Q: A binder must displace water from a surface where greasy side chains lie among polar and charged ones, then compensate the polar groups it buries. How can a minibinder manage that on an MBL fold metallo-hydrolase from Bacillales?

Target sequence: IAPSLPFIKRTLADAEELDVAGGLVVIHTPGHTEGHISLYHPMSKTLITGDAMLIRESTLQGPNPIQTPNLDQAYQSLARFAAFDIKRVICYHGGTYESGTLNEEIAQIVEMGPAK

Starting binder, 67 residues: QDYELLVRIELEPRPGSDHPPPPAELYLRKDRSAVLVYLDDGEGRGRSIELDAEEAREIFPPLFAAR

A model of the two together, with the target as the first chain:
Amino acid sequence: IAPSLPFIKRTLADAEELDVAGGLVVIHTPGHTEGHISLYHPMSKTLITGDAMLIRESTLQGPNPIQTPNLDQAYQSLARFAAFDIKRVICYHGGTYESGTLNEEIAQIVEMGPAK
Amino acid sequence: QDYELLVRIELEPRPGSDHPPPPAELYLRKDRSAVLVYLDDGEGRGRSIELDAEEAREIFPPLFAAR
């Protein structure tokens, strides 16, 4: 594997895997912005959510309702994470969260939806 | 430069959208102490998370084997 080559431009289907860093999957997760994406790394089972989720008081939470213009869309986007076996999330707000039940935790957040 | 660009991902807009998603970038610090994950917030203000070497080795082991 030659990790030093930049990938400048590519059109990607939802959930397409890139042959970089041992495999990266791009997931379209609109809501915060129309073009928001999250990244999934299959080898480490790590989801980099970006602004799609946050960690606050050591608790994984859905998108920030104040900073997420299309909150319903953002919650629908989280449902796409069910396709992946997730053991770690990394969020822009709050950092890293690990759990053996992350898929269930995320599914519960999606089911409950926006609280207010 | 203290960082080497490893990946830049540019997406076309989704059907029905006029705007491409902002690019995502991964950088490796030249001393291999960290990986930086950068996403633009769509308003020209970038956000990044820096993973220290221990986290980065666990998450991206092929990068460290190749370097």

A: Comparing mutants with the current lead offers clues. Structures and outcomes alike come from predicted interfaces, with nothing measured. The starting design is the first lead, and its position on the target is uncertain.

Q: What do the binder mutations Arg8Ile, Ser48Tyr, Ile59Ser and Phe60Asn do together?

A: None of the original residues has a dependable partner. The set is computed to be unfavorable, and with the mutant's placement also unresolved, no contact explains why.

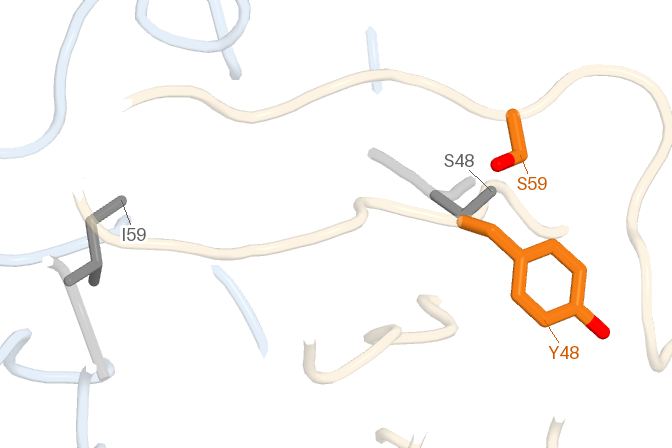
Ile59Ser and Ser48Tyr, old binder overlaid on the new pose, with old side chains gray, new ones orange and target residues blue, though none is near enough to appear here. Each close-up shows one of several predicted models, with close polar atoms joined by dashes; some don't hold up in repeat predictions, and the text doesn't count them.

Q: And Ile49Tyr, Ile59Asn and Arg67Pro?

A: Again, the starting contacts are unknown. This mutant is expected to be a weaker binder. It finds no reliable position, so the cause is unclear.

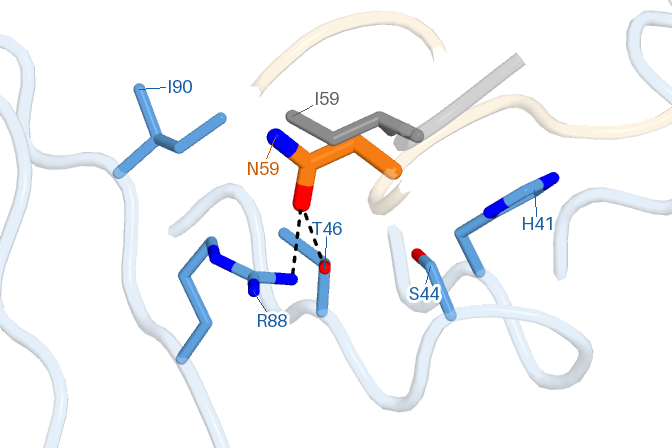
Ile59Asn with target His41, Ser44, Thr46, Arg88 and Ile90.

Q: What about Arg14Gln, Asp18Lys, Ala24Leu and Ile59His?

A: These replace loop, strand and helix residues with no established partners. The combination is computed to be unfavorable, and docking remains too uncertain to interpret.

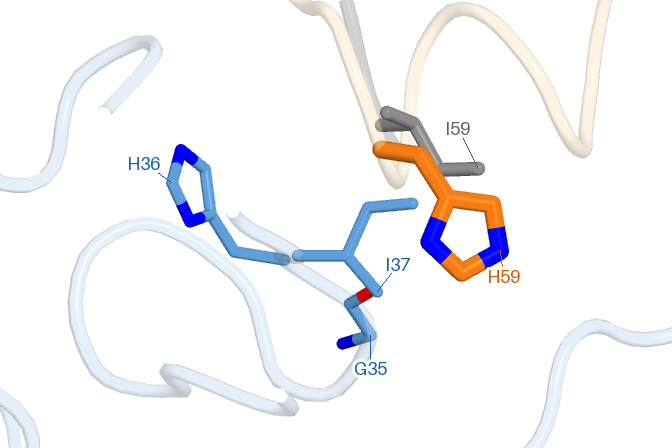
Ile59His, old binder overlaid on the new pose, with target Gly35, His36 and Ile37.

Q: How do Leu6Gln, Arg47Trp, Glu58Leu and Phe60Asn fare?

A: What the old side chains touch is undefined. A weaker binder is expected, again without a trustworthy complex to explain it.

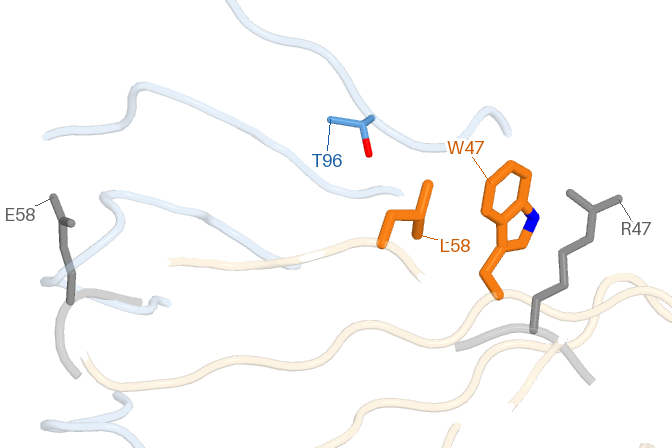
Glu58Leu and Arg47Trp, old binder overlaid on the new pose, with target Thr96.

Q: Does Leu11Ile alone matter?

A: Leu11, in the binder's first strand, has no assignable contact. The mutation is computed to be roughly neutral, so the starting design stays. Ile11 rests against target Leu12 and Ile37, but this similar side chain apparently offers little advantage.

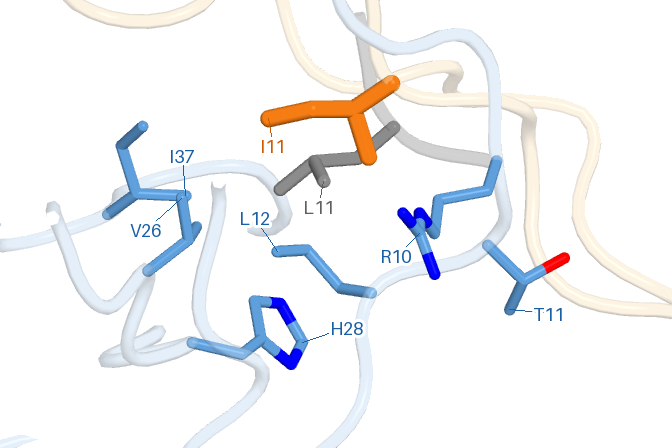
Leu11Ile with target Arg10, Thr11, Leu12, Val26, His28 and Ile37.

Q: What follows from Leu5Pro, Ile59Phe and Pro62Glu?

A: The old residues, in the first strand and both helices, lack known partners. This mutant is expected to be a much stronger binder and becomes the current lead. Phe59 nestles against target Ala21, His41, Thr46 and Ile48, while Pro5 grazes target Leu5 and Glu62 makes no lasting contact. The broad ring may anchor the helix on that largely uncharged patch, though this comparison cannot apportion credit.

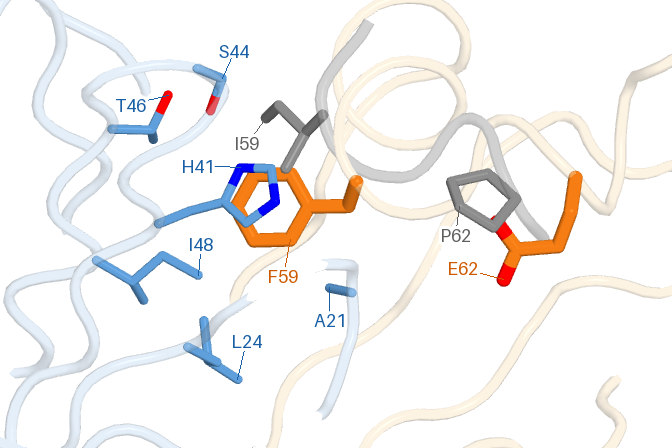
Ile59Phe and Pro62Glu, old binder overlaid on the new pose, with target Ala21, Leu24, His41, Ser44, Thr46 and Ile48.

Q: From there, what about Asp2Pro, Ile9Val, Arg47Lys and Phe59Val?

A: Asp2 has no steady partner, Ile9 touches target Leu18, and Phe59 covers the His41 patch. Arg47 forms a salt bridge with target Asp51 and lies against Tyr92. The set is computed to be strongly unfavorable, and the defined pose disappears. Smaller hydrophobes or the loss of arginine's flat, charged group could be responsible.

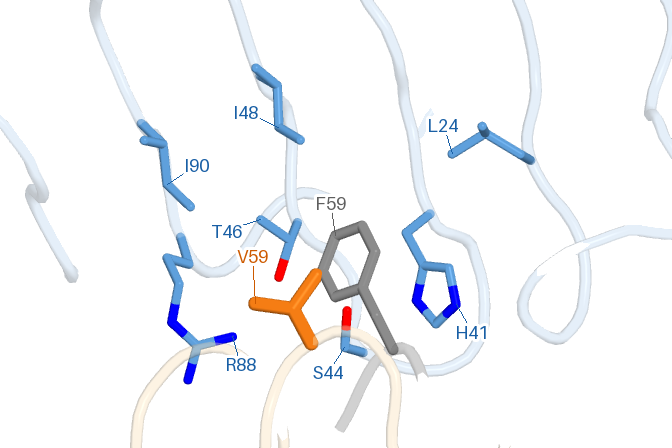
Phe59Val with target Leu24, His41, Ser44, Thr46, Ile48, Arg88 and Ile90.

Q: And Glu12Tyr, Leu51Trp and Phe59Leu?

A: Besides the Phe59 contacts, Leu51 meets target Ile90, and Glu12 lies along target Arg10, Thr11 and Leu12, with a backbone hydrogen bond to Thr11. Expect a far weaker binder. Its placement becomes uncertain, perhaps through crowding by the new rings or removal of the old one.

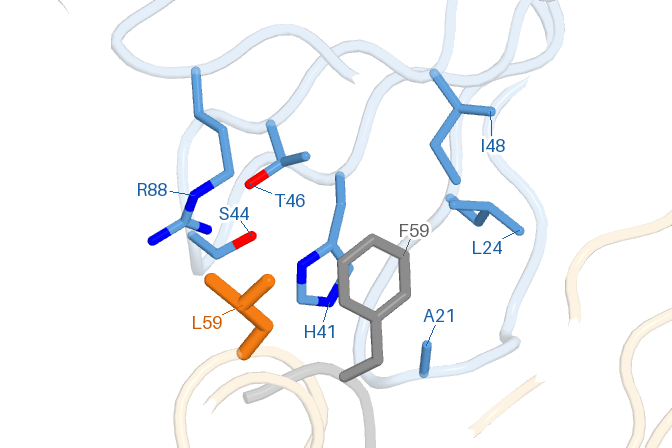
Phe59Leu, mutant overlaid on the earlier pose, with target Ala21, Leu24, His41, Ser44, Thr46, Ile48 and Arg88.

Q: What happens with Ile9Glu, Glu12Leu, Leu51Gln and Glu58Gln?

A: Ile9, Glu12 and Leu51 hold the contacts just described, while Glu58 touches target Ser44 and pairs with Arg88. These mutations are computed to be very unfavorable, leaving no credible pose. Putting polar groups against target Leu18 and Ile90 while removing a salt bridge plausibly costs too much.

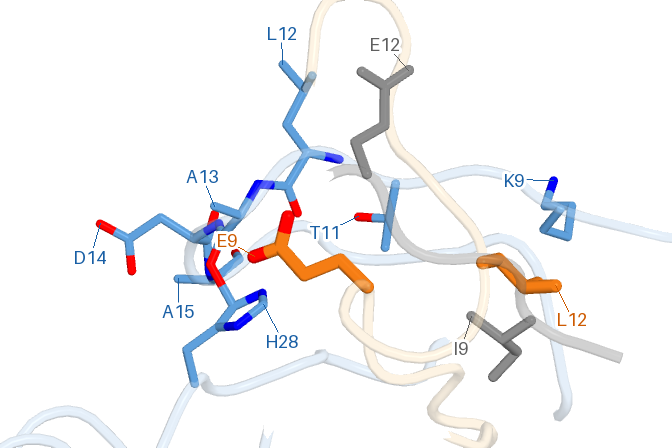
Glu12Leu and Ile9Glu, mutant overlaid on the earlier pose, with target Lys9, Thr11, Leu12, Ala13, Asp14, Ala15 and His28.

Q: How does Phe59Ile behave by itself?

A: The ring spans target Ala21, His41, Thr46 and Ile48. Restoring isoleucine gives what is expected to be a much weaker binder, with no settled placement. This isolates Phe59 as important in the current lead, probably because of its reach across that patch.

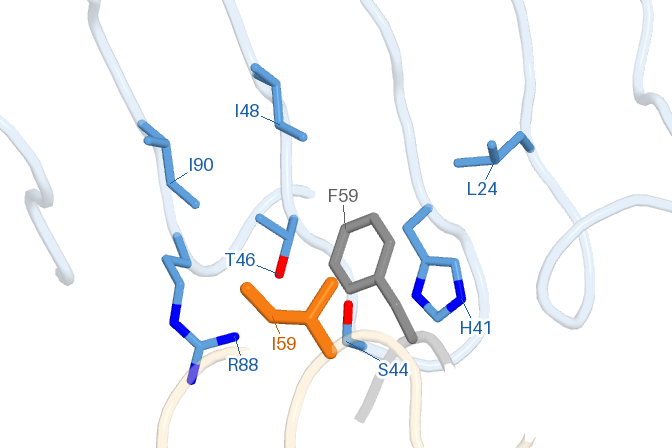
Phe59Ile with target Leu24, His41, Ser44, Thr46, Ile48, Arg88 and Ile90.

Q: What of Glu10Gln, Leu11Glu, Arg14Pro and Asp40Tyr?

A: Glu10 skims the target strand from Ile8 to Thr11, and Leu11 touches target Thr11 and Ile37. Arg14 and Asp40 hydrogen-bond to target His28 and Thr33, respectively. The group is computed to be highly unfavorable, and the pose dissolves. Charge against Ile37 and disrupted hydrogen bonds are both possible causes.

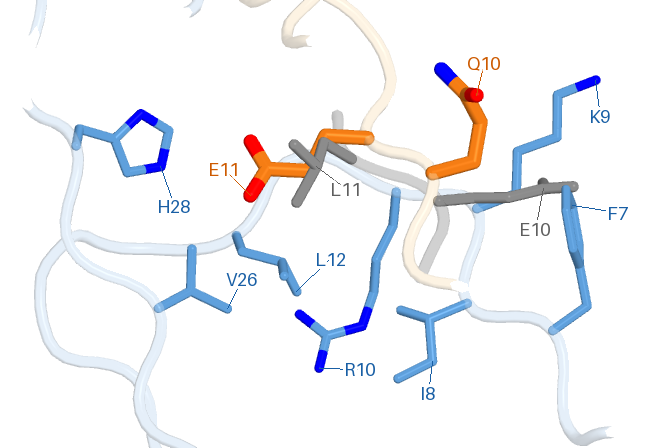
Leu11Glu and Glu10Gln with target Phe7, Ile8, Lys9, Arg10, Leu12, Val26 and His28.

Q: And the single mutation Pro13Leu?

A: Pro13 sits in a loop without persistent target contact. The mutant is expected to be a far weaker binder and no longer docks reliably. Contacts do not explain this, but proline's rigidity may hold neighboring Glu12 and Arg14 in place.

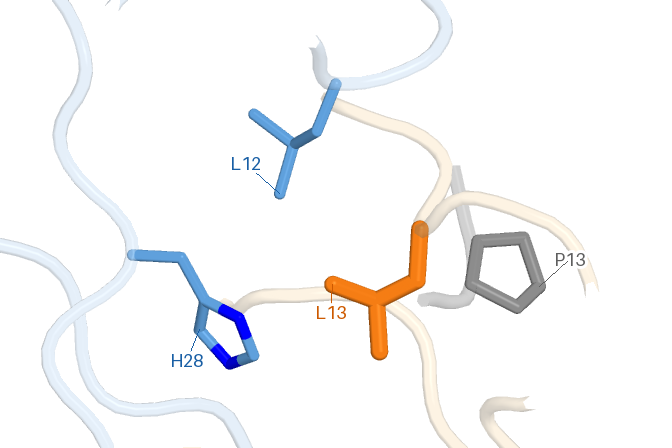
Pro13Leu with target Leu12 and His28.

Q: What does Pro23Phe do?

A: Pro23, in the second strand, also lacks a regular partner. The mutation is computed to be favorable and joins the current lead. Phe23 only brushes target Ile37, but the pose shifts. Binder Pro5 meets target Phe7, Leu6 forms a backbone hydrogen bond with target Ile8, and Val7 trades target Val20 for Leu24. Binder Leu11 loses target Ile37, and Glu12 loses Arg10. The gain probably comes indirectly, through better strand pairing.

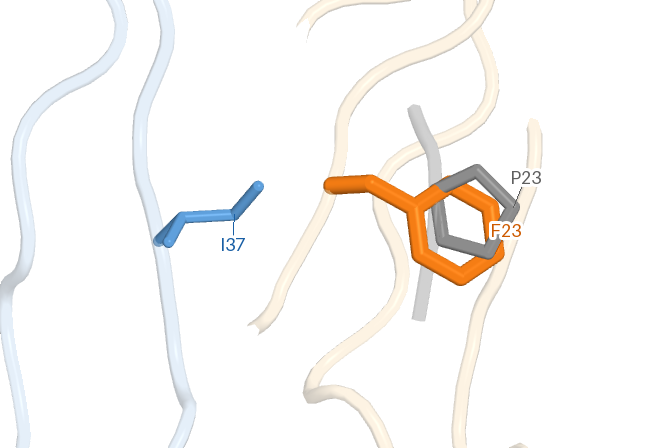
Pro23Phe with target Ile37.

Q: What comes of Val7Ala, Asp41Ala and Arg45Ile?

A: Val7 leans on target Leu24. Asp41 hydrogen-bonds to target Thr33 and touches Gly35, and Arg45 also meets Thr33. Together the mutations are computed to be sharply unfavorable. Ala7 touches target Ile8 instead, Ala41 keeps only Gly35, and Ile45 has no steady partner. Binder Pro22 and Leu26 also lose target Gly35 and Leu24, respectively, suggesting that both the loop grip and the hydrophobic packing loosen.

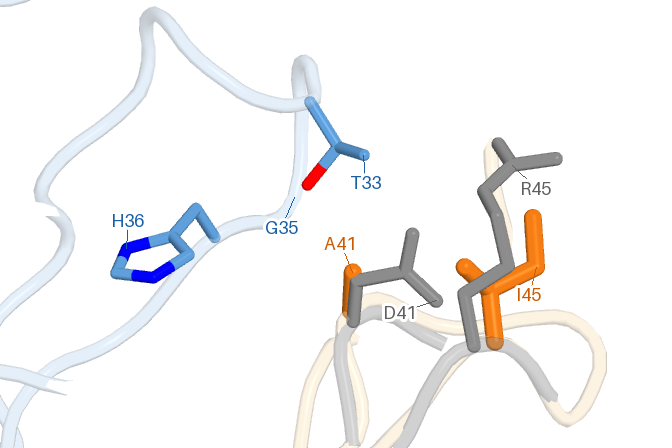
Asp41Ala and Arg45Ile with target Thr33, Gly35 and His36.

Q: How about Leu6Val, Ile9Val, Phe59Val and Glu62Pro?

A: Leu6 bonds through its backbone to target Ile8, and Ile9 touches target Leu12, Leu18, Leu24 and Val26. Phe59 now contacts target His41, Ser44 and Thr46, with a backbone bond to His41, while Glu62 has no stable partner. This mutant is expected to be a stronger binder and becomes the current lead.

Val6 keeps the backbone bond and adds target Leu5, while Val9 retains Leu12 and Val26. Val59 forms backbone bonds to target His41 and Ser44 and touches Thr46 and Arg88. Restored Pro62 covers target Ala21 and Met43. Binder Leu51 regains target Ile90 and Glu55 bonds to Thr96, although Glu58 leaves Ser44 and nears the like-charged Glu98, and Phe60 leaves Ala21.

Val9 and Val59 also appear in an earlier unfavorable set, so context matters. Pro62 may replace some of the ring's packing, but no mutation is isolated.

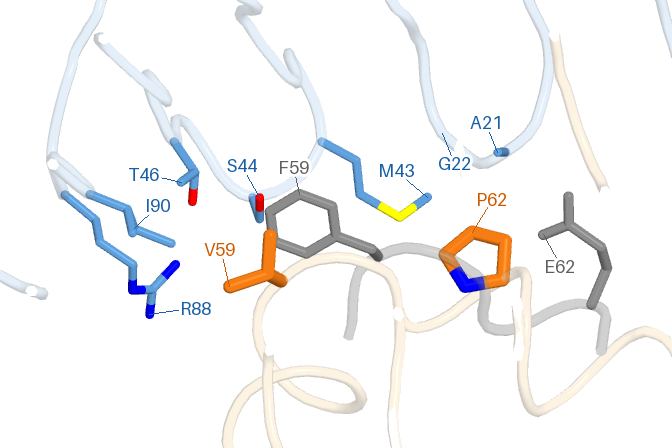
Phe59Val and Glu62Pro with target Ala21, Gly22, Met43, Ser44, Thr46, Arg88 and Ile90.

Q: And Glu4Ser, Val6Phe, Ser48Phe and Ile49Phe?

A: Glu4 hydrogen-bonds to target Ser4, Val6 engages target Leu5 and Ile8, Ser48 grazes target Tyr92, and Ile49 sits against Ile90 and Tyr92. The set is computed to be unfavorable. Ser4 and Phe48 of the binder lack steady partners, Phe6 keeps the old contacts, and Phe49 meets target Ile48, Gly50 and Tyr92. Binder Leu28 and Val59 gain target Leu5 and His41, respectively, but Val59 loses its packing against Arg88, and Leu51 loses Ile90. Added bulk may pry the binder away from Ile90.

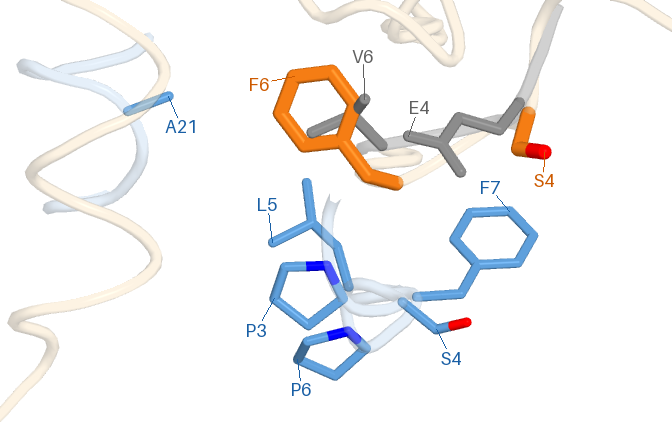
Val6Phe and Glu4Ser with target Pro3, Ser4, Leu5, Pro6, Phe7 and Ala21.

Q: Which design is best overall?

A: The current lead, carrying Leu5Pro, Leu6Val, Ile9Val, Pro23Phe and Ile59Val. It has a confidently predicted interface and is expected to be a much stronger binder than the start.

Final sequence: QDYEPVVRVELEPRPGSDHPPPFAELYLRKDRSAVLVYLDDGEGRGRSIELDAEEAREVFPPLFAAR

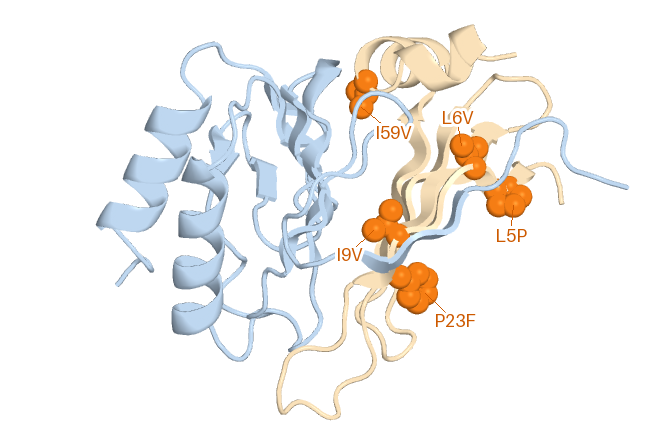
The final complex, target pale blue and binder pale orange, with side chains differing from the start as orange spheres.

Q: What does this target want from a binder?

A: The predictions favor a strand whose backbone, at binder positions 6, 8, 10 and 12, pairs with target Ile8, Arg10 and Leu12. Hydrophobic side chains at binder 7, 9 and 11 cover target Leu12, Leu24 and Val26, while aliphatic ones at 49 and 51 cover Ile90.

Around that core, they favor binder Arg14 against target His28 and Glu34, Asp41 against Thr33, Arg47 against Asp51, and Glu58 against Arg88. They also favor keeping binder Pro13 and Phe23, whose effects seem indirect. Near target His41, binder position 59 suits phenylalanine in one setting and valine, alongside Pro62, in another.

They disfavor combinations that put charge into the hydrophobic core, strip the peripheral polar contacts or crowd the fourth strand with aromatic rings, though those warnings rest on grouped mutations.